# Mutating a minibinder against TusC

Our target is protein TusC, from Enterobacterales.

Target sequence: MKSIAFIFTNGPYGNTSSSEGLDLLLAISSLSKSNKIGVFFISDGVLLLLSKQQPAKILAKNFTVKFSILSIYDINQIYMCADSAMERGLNSNIEYILDFEFLSAKYLRHYLSKYNVILTF

Starting minibinder: SEELIARLAELPVETYDALDDGEVEVEVPIDDPRPLLAALALFVQRVLPSDDDSELEIEYHAVSPSTRRVKIRRTRN

The predicted pose of the binder on its target:
């Protein structure tokens, strides 16, 4: 059993790193169900979880909705950097597409230290 | 590109053993990332943290529509 952290640092627009990172996460999760998976959203990655998008008319809306699939895969260890969110005007009152915990940058580093494999996007 | 992707699936083993610092960075000219993502998934599944307290880090960046950058680093304790 491996402990694997997925860190998303790139936002939903102008860069496919995060969508390709999600595809990799799903592939790894499908290959083995015994891994301990943590998902961390920092920097521009915090934008990936926003549910309020321009309605139906934007392809990028479909991209951010894709991250809701994490709940279907029983991935419950999901964290967002509180400092990164605050810098971008996000707080607990914003509507997000799934449940997660806000953590300070200090606590994020502590949580990340418990993973053997770290993938960054 | 298929041959390159196959070598990427095996590259970390060869490069890790050959390099004491345990760091490899590769830029892959590829339009469709799916074979590369599959190779990375298999690599992660195969490469267990060894008997020691090793940590594996992978950075993945879509540099452009036709280029992906993968950096793999092993940290020993």
């Amino acid at each position: 059993m491996k402990s694997i952290a997925f860190i998303f640092t790139n936002g939903p627009y102008g860069n496919t790193s995060s969508s390709e990172g999600l595809d990799l996460l799903l592939a790894i999760s499908s290959l083995s169900k015994s891994n301990k998976i943590g998902v961390f959203f920092i920097s521009d990655g915090v934008l990936l979880l926003l549910s309020k998008q321009q309605p139906a008319k934007i392809l990028a809306k479909n991209f951010t909705v894709k991250f809701s699939i994490l709940s279907i895969y029983d991935i419950n260890q999901i964290y967002m950097c509180a400092d990164s969110a605050m810098e971008r005007g996000l707080n607990s009152n914003i509507e997000y597409i799934l449940d997660f915990e806000f953590l300070s940058a200090k606590y994020l580093r502590h949580y990340l230290s418990k993973y053997n494999v770290i993938l960054t996007f | 590109s298929e041959e390159l992707i196959a070598r990427l699936a095996e590259l970390p083993v060869e490069t890790y053993d050959a390099l004491d610092d345990g760091e490899v960075e590769v830029e892959v000219p590829i339009d469709d990332p799916r074979p590369l993502l599959a190779a990375l998934a298999l690599f992660v599944q195969r490469v267990l943290p060894s008997d020691d307290d090793s940590e594996l880090e992978i950075e993945y960046h879509a540099v452009s529509p036709s280029t992906r950058r993968v950096k793999i680093r092993r940290t020993r304790n």

Every structure and binding outcome we discuss is a computed prediction, with no laboratory measurement behind it.

## L40→V, V44→F and V47→M

We begin on the binder's second helix, where L40 rests against target L24 and V44 against target I28. V47, in the following loop, only grazes target K2. If these mutations go ahead, the starting design is predicted to remain by far the better binder. The candidate cannot be placed reliably on TusC. Phenylalanine may crowd a site that suits valine, but we can't separate that from the other changes.

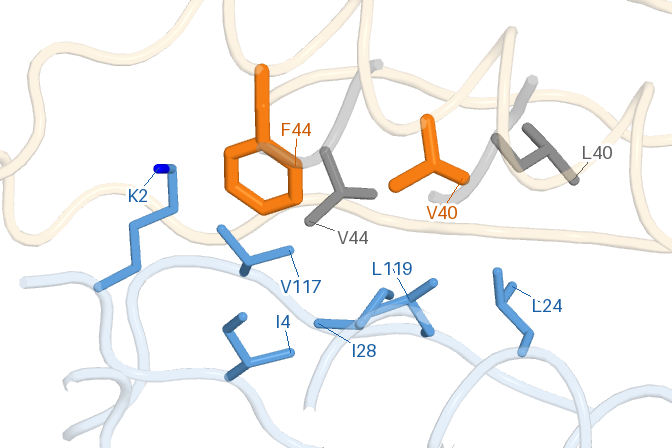
Binder mutations V44→F and L40→V, overlaid on the earlier pose near target L24, I28 and V117, with old side chains gray, new ones orange and target residues blue. Each close-up shows one of several predicted models, with close polar atoms joined by dashes; a bond that most other predictions lack is treated as absent in the text.

## V44→L and E55→A

Here we again replace V44, the neighbor of target I28, along with E55, which sits on the binder's second strand and skims target Y115, N116 and I118. The predicted affinity comes back flat. L44 trades I28 for target L119 and makes a backbone hydrogen bond with K2, while A55 stays peripheral. Position 44 seems to accept a slightly larger aliphatic side chain. The starting sequence remains our working design.

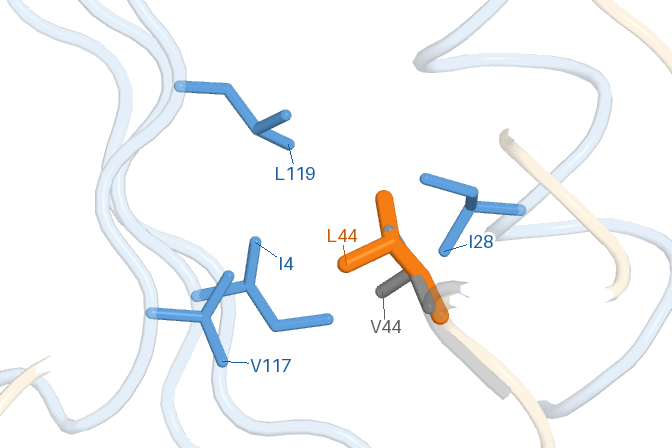
V44→L beside target I4, I28, V117 and L119.

## I58→L and E59→T

Binder I58 pairs its backbone with target I118 and T120 and lays its side chain against L119. E59 just brushes T120. These mutations render the binder neither more nor less potent in the prediction. L58 keeps the same contacts and T59 remains marginal, as we might expect when one hydrophobic isomer replaces another and the pairing runs through the backbone. We keep neither.

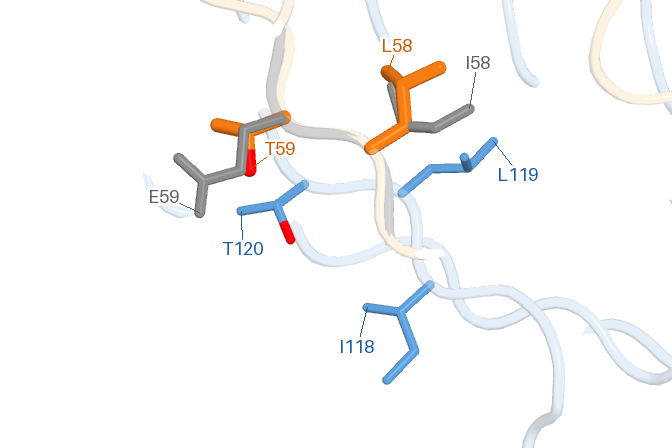
I58→L and E59→T alongside target I118, L119 and T120.

## S54→A and L56→F

The binder's loop residue S54 hardly reaches target N116. L56 pairs with the backbone of target N116 and I118, and its side chain meets V117. In silico, this candidate's affinity falls far below the working design's, and no dependable complex emerges. The ring could disturb the strand pairing, though losing serine might also alter the loop leading into it.

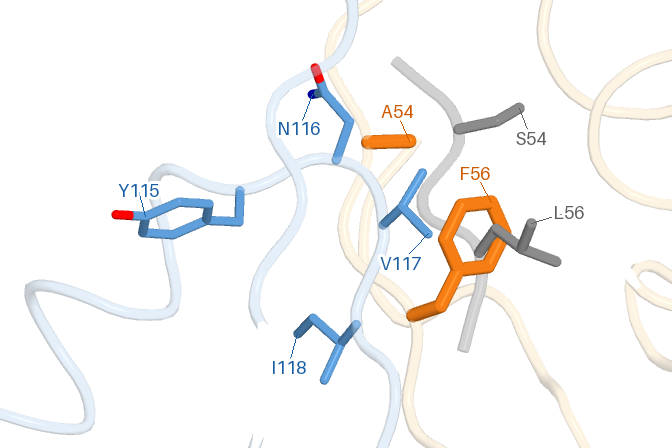
L56→F and S54→A, overlaid on the earlier pose near target Y115 through I118.

## L56→F and R68→L

Now we combine that mutation at L56, beside target V117, with one on the binder's third strand, where R68 forms a salt bridge with target E20. With both in place, predicted binding drops steeply, again without a trustworthy pose. F56 is common to both candidates, which makes it a suspect. But leucine also cannot replace arginine's charge, so there is a second possible cause.

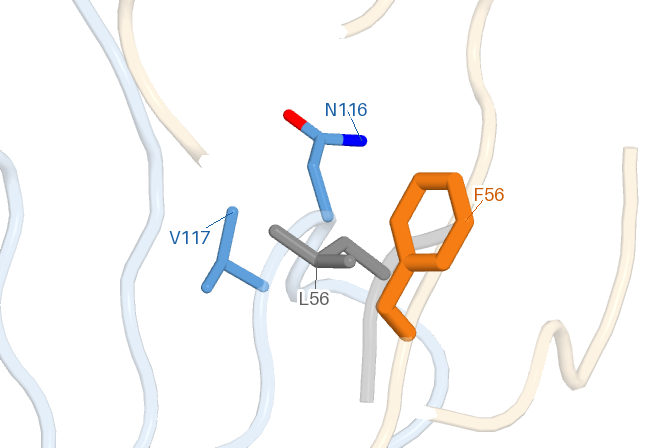
L56→F, overlaid on the earlier pose beside target N116 and V117.

## L4→A and V70→I

L4 belongs to the binder's first helix and V70 to its third strand, and neither has a lasting contact with TusC. If we make these mutations, the working design is expected to be the much stronger binder. The candidate finds no convincing position on the target. Interface contacts don't explain this; perhaps the binder's own core is disturbed.

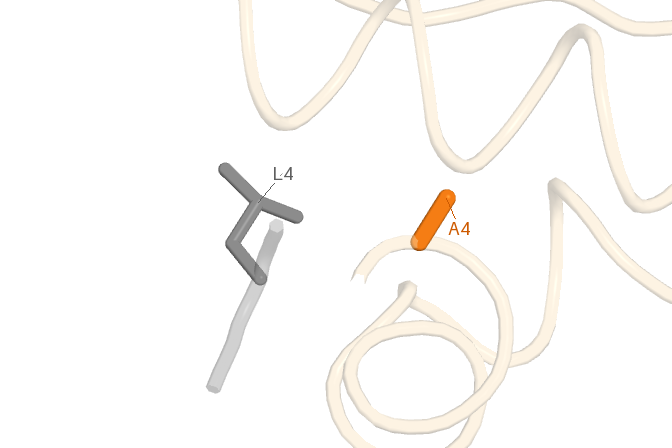
L4→A, overlaid on the earlier pose, with no target residue close enough to draw.

## Y60→N and R68→E

Binder Y60 hydrogen-bonds to target E20, leans against E20 and F121, and pairs with the backbone of T120. R68 offers that same glutamate a positive charge. The affinity prediction points sharply down, and the binding arrangement is unresolved. Asparagine lacks tyrosine's reach, and E68 would put one negative charge beside another. Either could plausibly spoil the site around E20.

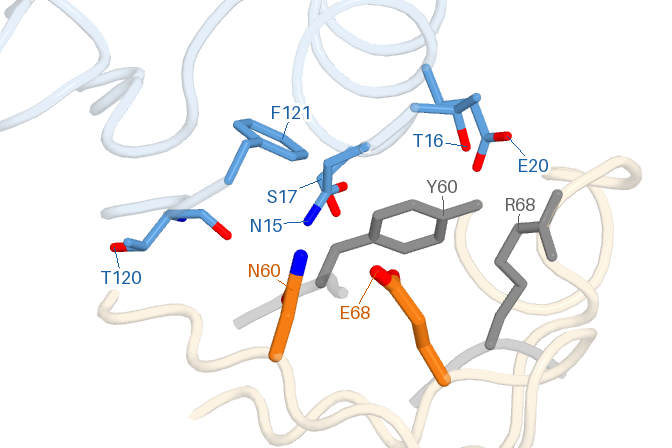
Y60→N and R68→E, overlaid on the earlier pose near target S17, E20 and F121.

## Y60→H and H61→Q

This time R68 stays. We change Y60, the other hydrogen-bonding partner of target E20, and binder H61, which lightly touches target N10 and S17. The pair renders the binder far less potent by prediction, with no reliable pose to inspect. Histidine's shorter ring may fail to span E20 and F121 as tyrosine does, although Q61 could contribute.

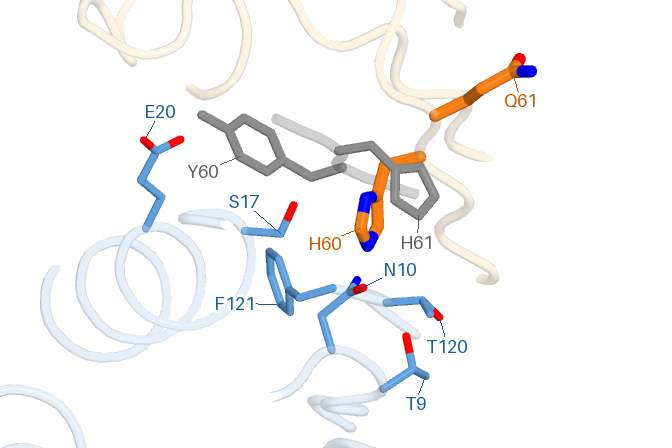
Y60→H and H61→Q, overlaid on the earlier pose near target N10, S17, E20 and F121.

## E14→A, V26→L and E55→Q

E14, on the binder's first helix, and V26, on its first strand, make no steady contact with TusC. E55 skims target Y115, N116 and I118. In silico, affinity improves over the working design.

Q55 now hydrogen-bonds to the backbone of target L112 and Y115. That makes chemical sense: an amide can donate hydrogen bonds to backbone carbonyls, which a charged glutamate cannot. Binder V47 also picks up target V117, as L56 lets go of it. A14 and L26 remain off the interface, but we can't exclude their help. All three mutations enter the working design.

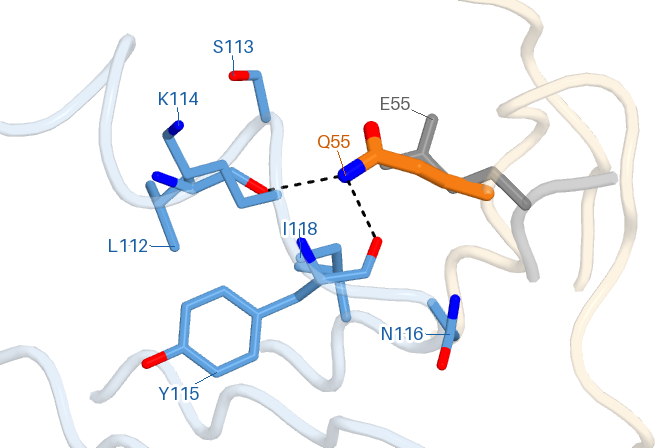
E55→Q beside target L112, Y115, N116 and I118.

## L40→I, A41→E and R46→A

Back on the second helix, L40 meets target L24, A41 sits lightly against target L24, A27, I28 and L31, and R46 has no regular partner on TusC. With these mutations in place, modelled binding falls a long way. The binder shifts: I40 moves to target V117, E41 makes no stable contact, and binder P33 and L37 leave E20. A charged side chain facing that hydrophobic patch is a likely cause, though not an isolated one.

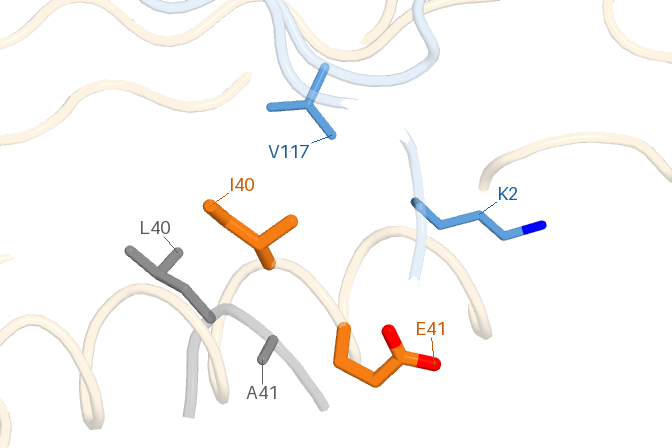
A41→E and L40→I near target K2 and V117, with the old binder overlaid on the new pose.

## Q55→L, Y60→V and R68→H

Here we replace binder Q55, which bonds to the backbone of target L112 and Y115, and both Y60 and R68, which engage target E20. If these go ahead, the working design is predicted to stay the better binder. L55 lies against target N116 and I118 without glutamine's hydrogen bonds. V60 keeps the strand pairing and F121 but loses E20, and H68 offers E20 a hydrogen bond in place of the salt bridge. The new contacts apparently don't repay the polar ones lost.

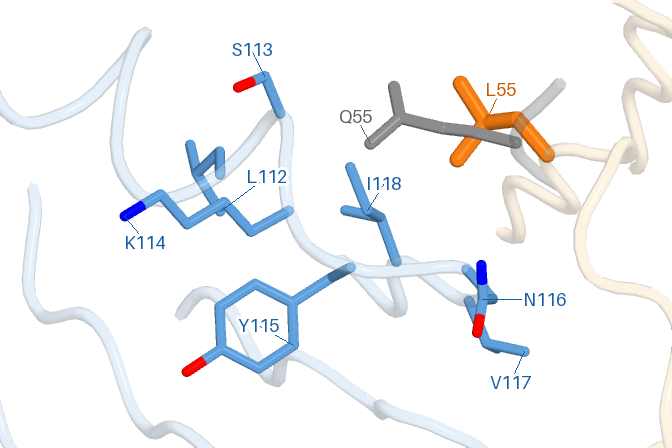
Q55→L beside target L112, Y115, N116 and I118.

## L37→Q, L56→T and R68→M

L37, on the binder's second helix, rests against target E20, the salt-bridge partner of R68. L56 pairs with target N116 and I118. The predicted affinity reads lower. Q37 hydrogen-bonds to E20 and touches target L24, T56 preserves the pairing, and M68 meets E20 without a charge. Neutral contacts may be a poor substitute for the salt bridge, though binder V47 and P49 also lose target K2. We leave these mutations behind.

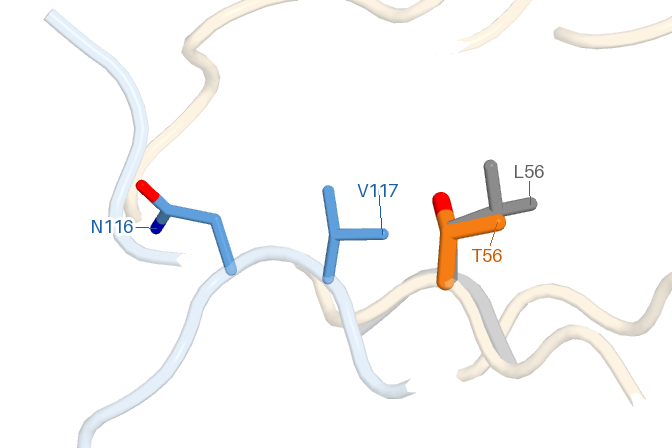
L56→T beside target N116 and V117.

## E59→T and T67→L

Binder E59 only grazes target T120, and T67, on the third strand, has no persistent contact with TusC. The mutations leave the binder about equally potent in the prediction. Their replacements are just as uninvolved. Threonine at 59 has now appeared twice with little effect, suggesting that the glutamate there contributes little. The working design stands.

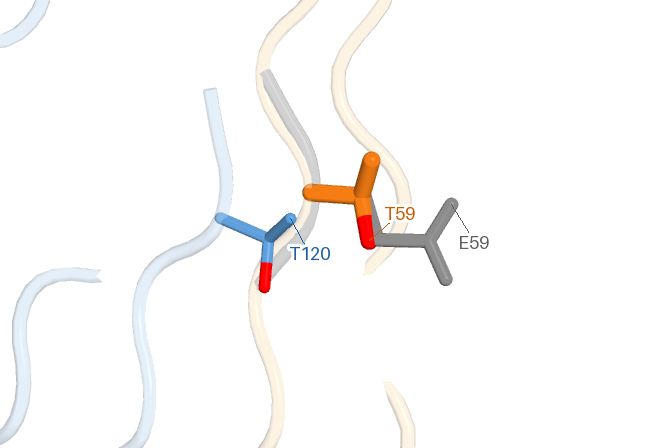
E59→T next to target T120.

## P12→F and V13→G

Both P12 and V13 lie in the binder's first helix, without steady contacts to TusC. In silico, the candidate's affinity rises above the working design's. Neither new residue engages the target. Elsewhere, binder L56 regains target V117 while V47 loses it, and Q55 gives up its bond to target L112. These contacts don't explain the gain; a change in how the helix settles within the binder is one possibility. We carry both mutations forward.

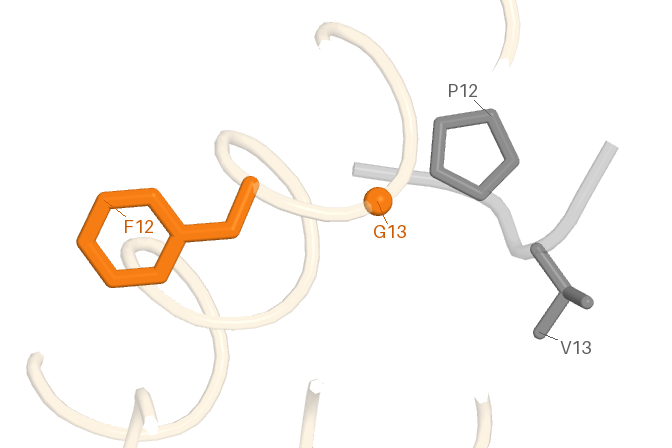
P12→F and V13→G, with the old binder overlaid on the new pose and no target residue close enough to draw.

## L56→Y, E59→H and Y60→S

These all sit on the binder's second strand: L56 against target V117, E59 at the fringe of T120, and Y60 between E20 and F121. With the mutations in place, predicted binding falls heavily. The backbone pairing survives and H59 settles against T120, but Y56 loses V117 and S60 no longer reaches E20. Serine has a hydroxyl, yet presumably holds it too close to the backbone to stand in for tyrosine.

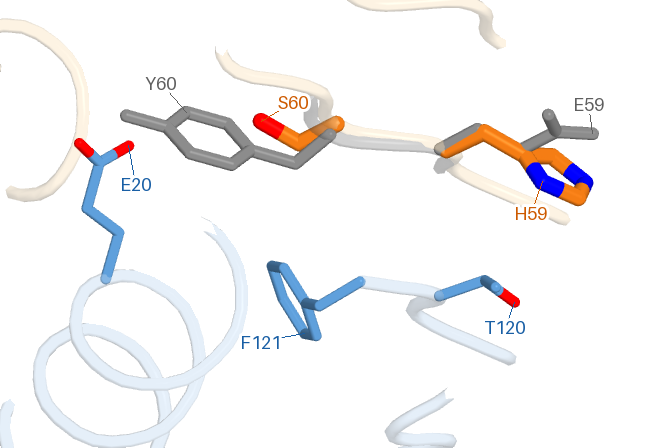
Y60→S and E59→H near target E20, T120 and F121.

## V44→I and L56→Y

Now tyrosine replaces L56, the neighbor of target V117, alongside a mutation at binder V44, which touches target I28. If these go ahead, the working design is predicted to be matched. I44 keeps I28 and adds target L119, while Y56 holds the pairing but loses V117. So an aromatic residue can fit at 56. That shifts suspicion for the previous result toward positions 59 and 60, unless I44 is compensating here. We keep the working design.

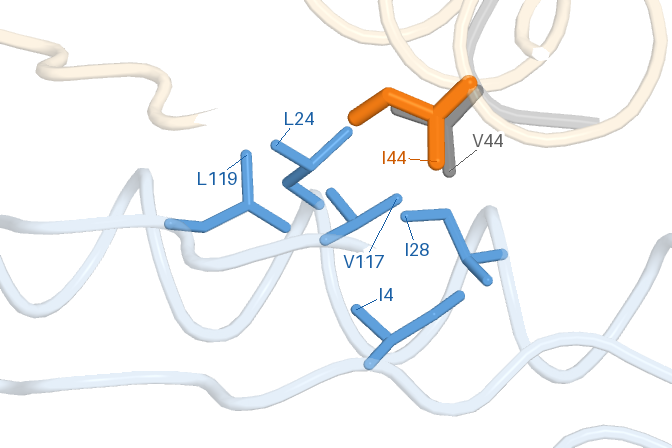
V44→I among target I4, L24, I28, V117 and L119.

## L56→I, I58→S and A62→H

Along the same binder strand, L56 and I58 cover target V117 and L119, while A62 touches target T16 and makes a backbone hydrogen bond with S17. The affinity prediction comes back much lower. H62 adds a hydrogen bond to T16 and a contact with target N15, and the strands stay paired. However, I56 and S58 lose V117 and L119. Since leucine was tolerated at 58, the loss of hydrophobic bulk there is a reasonable suspect.

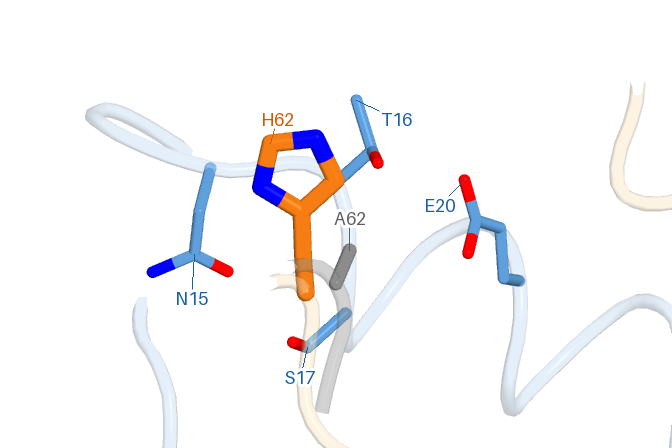
A62→H beside target N15, T16, S17 and E20.

## L37→Y and Q45→E

On the binder's second helix, L37 lies against target E20, while Q45 touches target L31 and makes a backbone hydrogen bond with K2. These mutations render the binder no more or less potent, as modelled. Y37 spreads across target E20, D23 and L24, and E45 keeps glutamine's contacts. Binder P33 loses E20 and V44 moves from I28 to V117, so the contacts may simply be redistributed. Neither mutation is retained.

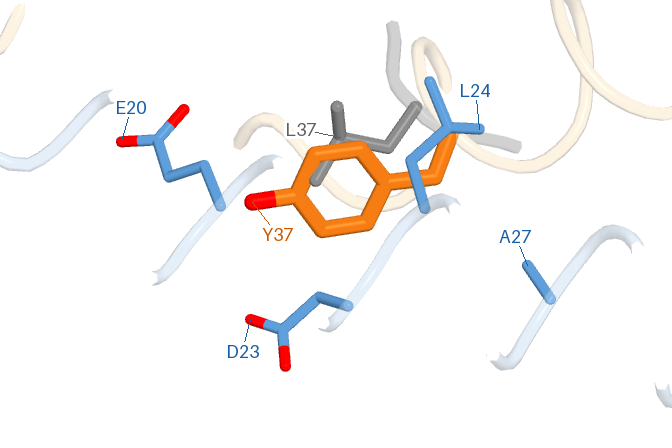
L37→Y beside target E20, D23, L24 and A27.

## L42→V and P49→T

L42, on that same helix, skims target L31, and the binder's loop residue P49 rests against target K2. In silico, affinity is on par with the working design. Both new residues lose touch with TusC, but binder L48 meets target I4 and V117, and binder S50 takes over from Q45 in bonding to K2. This loop seems able to rearrange at little cost. The working design is unchanged.

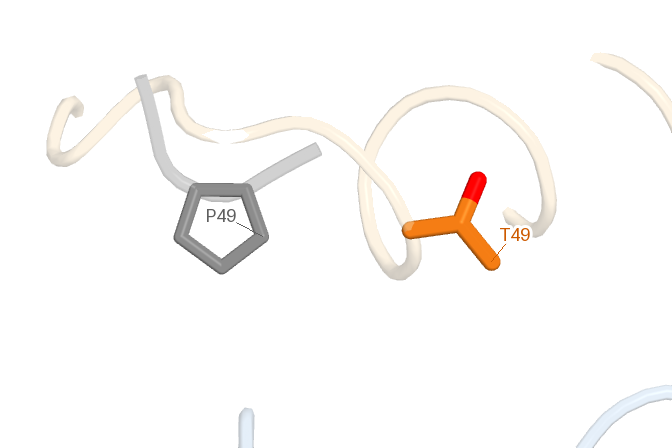
P49→T, with the old binder overlaid on the new pose and no target residue close enough to draw.

## What TusC asks of a binder

Our best design carries P12→F, V13→G, E14→A, V26→L and E55→Q, and is predicted to bind far better than the start.

Final sequence: SEELIARLAELFGATYDALDDGEVELEVPIDDPRPLLAALALFVQRVLPSDDDSQLEIEYHAVSPSTRRVKIRRTRN

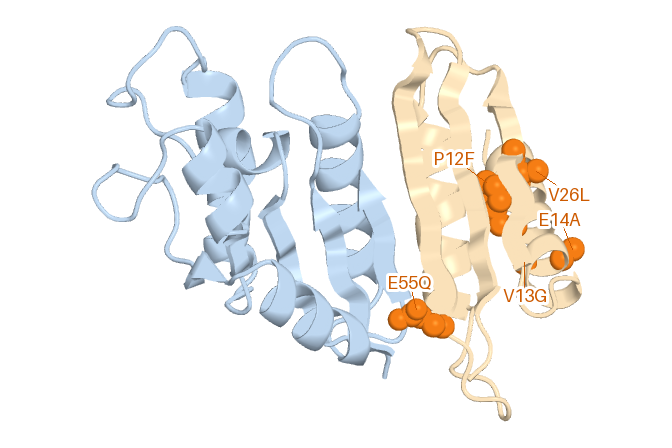
The final complex, with TusC pale blue, the binder pale orange and side chains that differ from the start shown as orange spheres.

The predictions favor a binder strand paired with the target's backbone from N116 to T120, with suitable side chains along it. That means a hydrophobic isoleucine or leucine at 58 over target L119, and leucine at 56 over V117, though tyrosine can serve. Glutamine at 55, bonding to the backbone of target Y115, belongs to one of the improving combinations.

At target E20, they favor the long hydrogen-bonding ring of binder Y60 and the positive charge of R68. Every candidate replacing either has weaker predicted binding, although each carries other mutations too.

Against the target's helix at L24, A27 and I28, they favor leucine at binder position 40, a small alanine at 41, and valine, isoleucine or leucine at 44. Positions 37, 42, 45, 49 and 59 look more forgiving.

The changes to be wary of are a charge at 41, phenylalanine at 44 or 56, a small polar residue at 58, and anything that gives up the hold on target E20. And treat the rest of the binder with care, because mutations away from TusC can move predicted binding in either direction.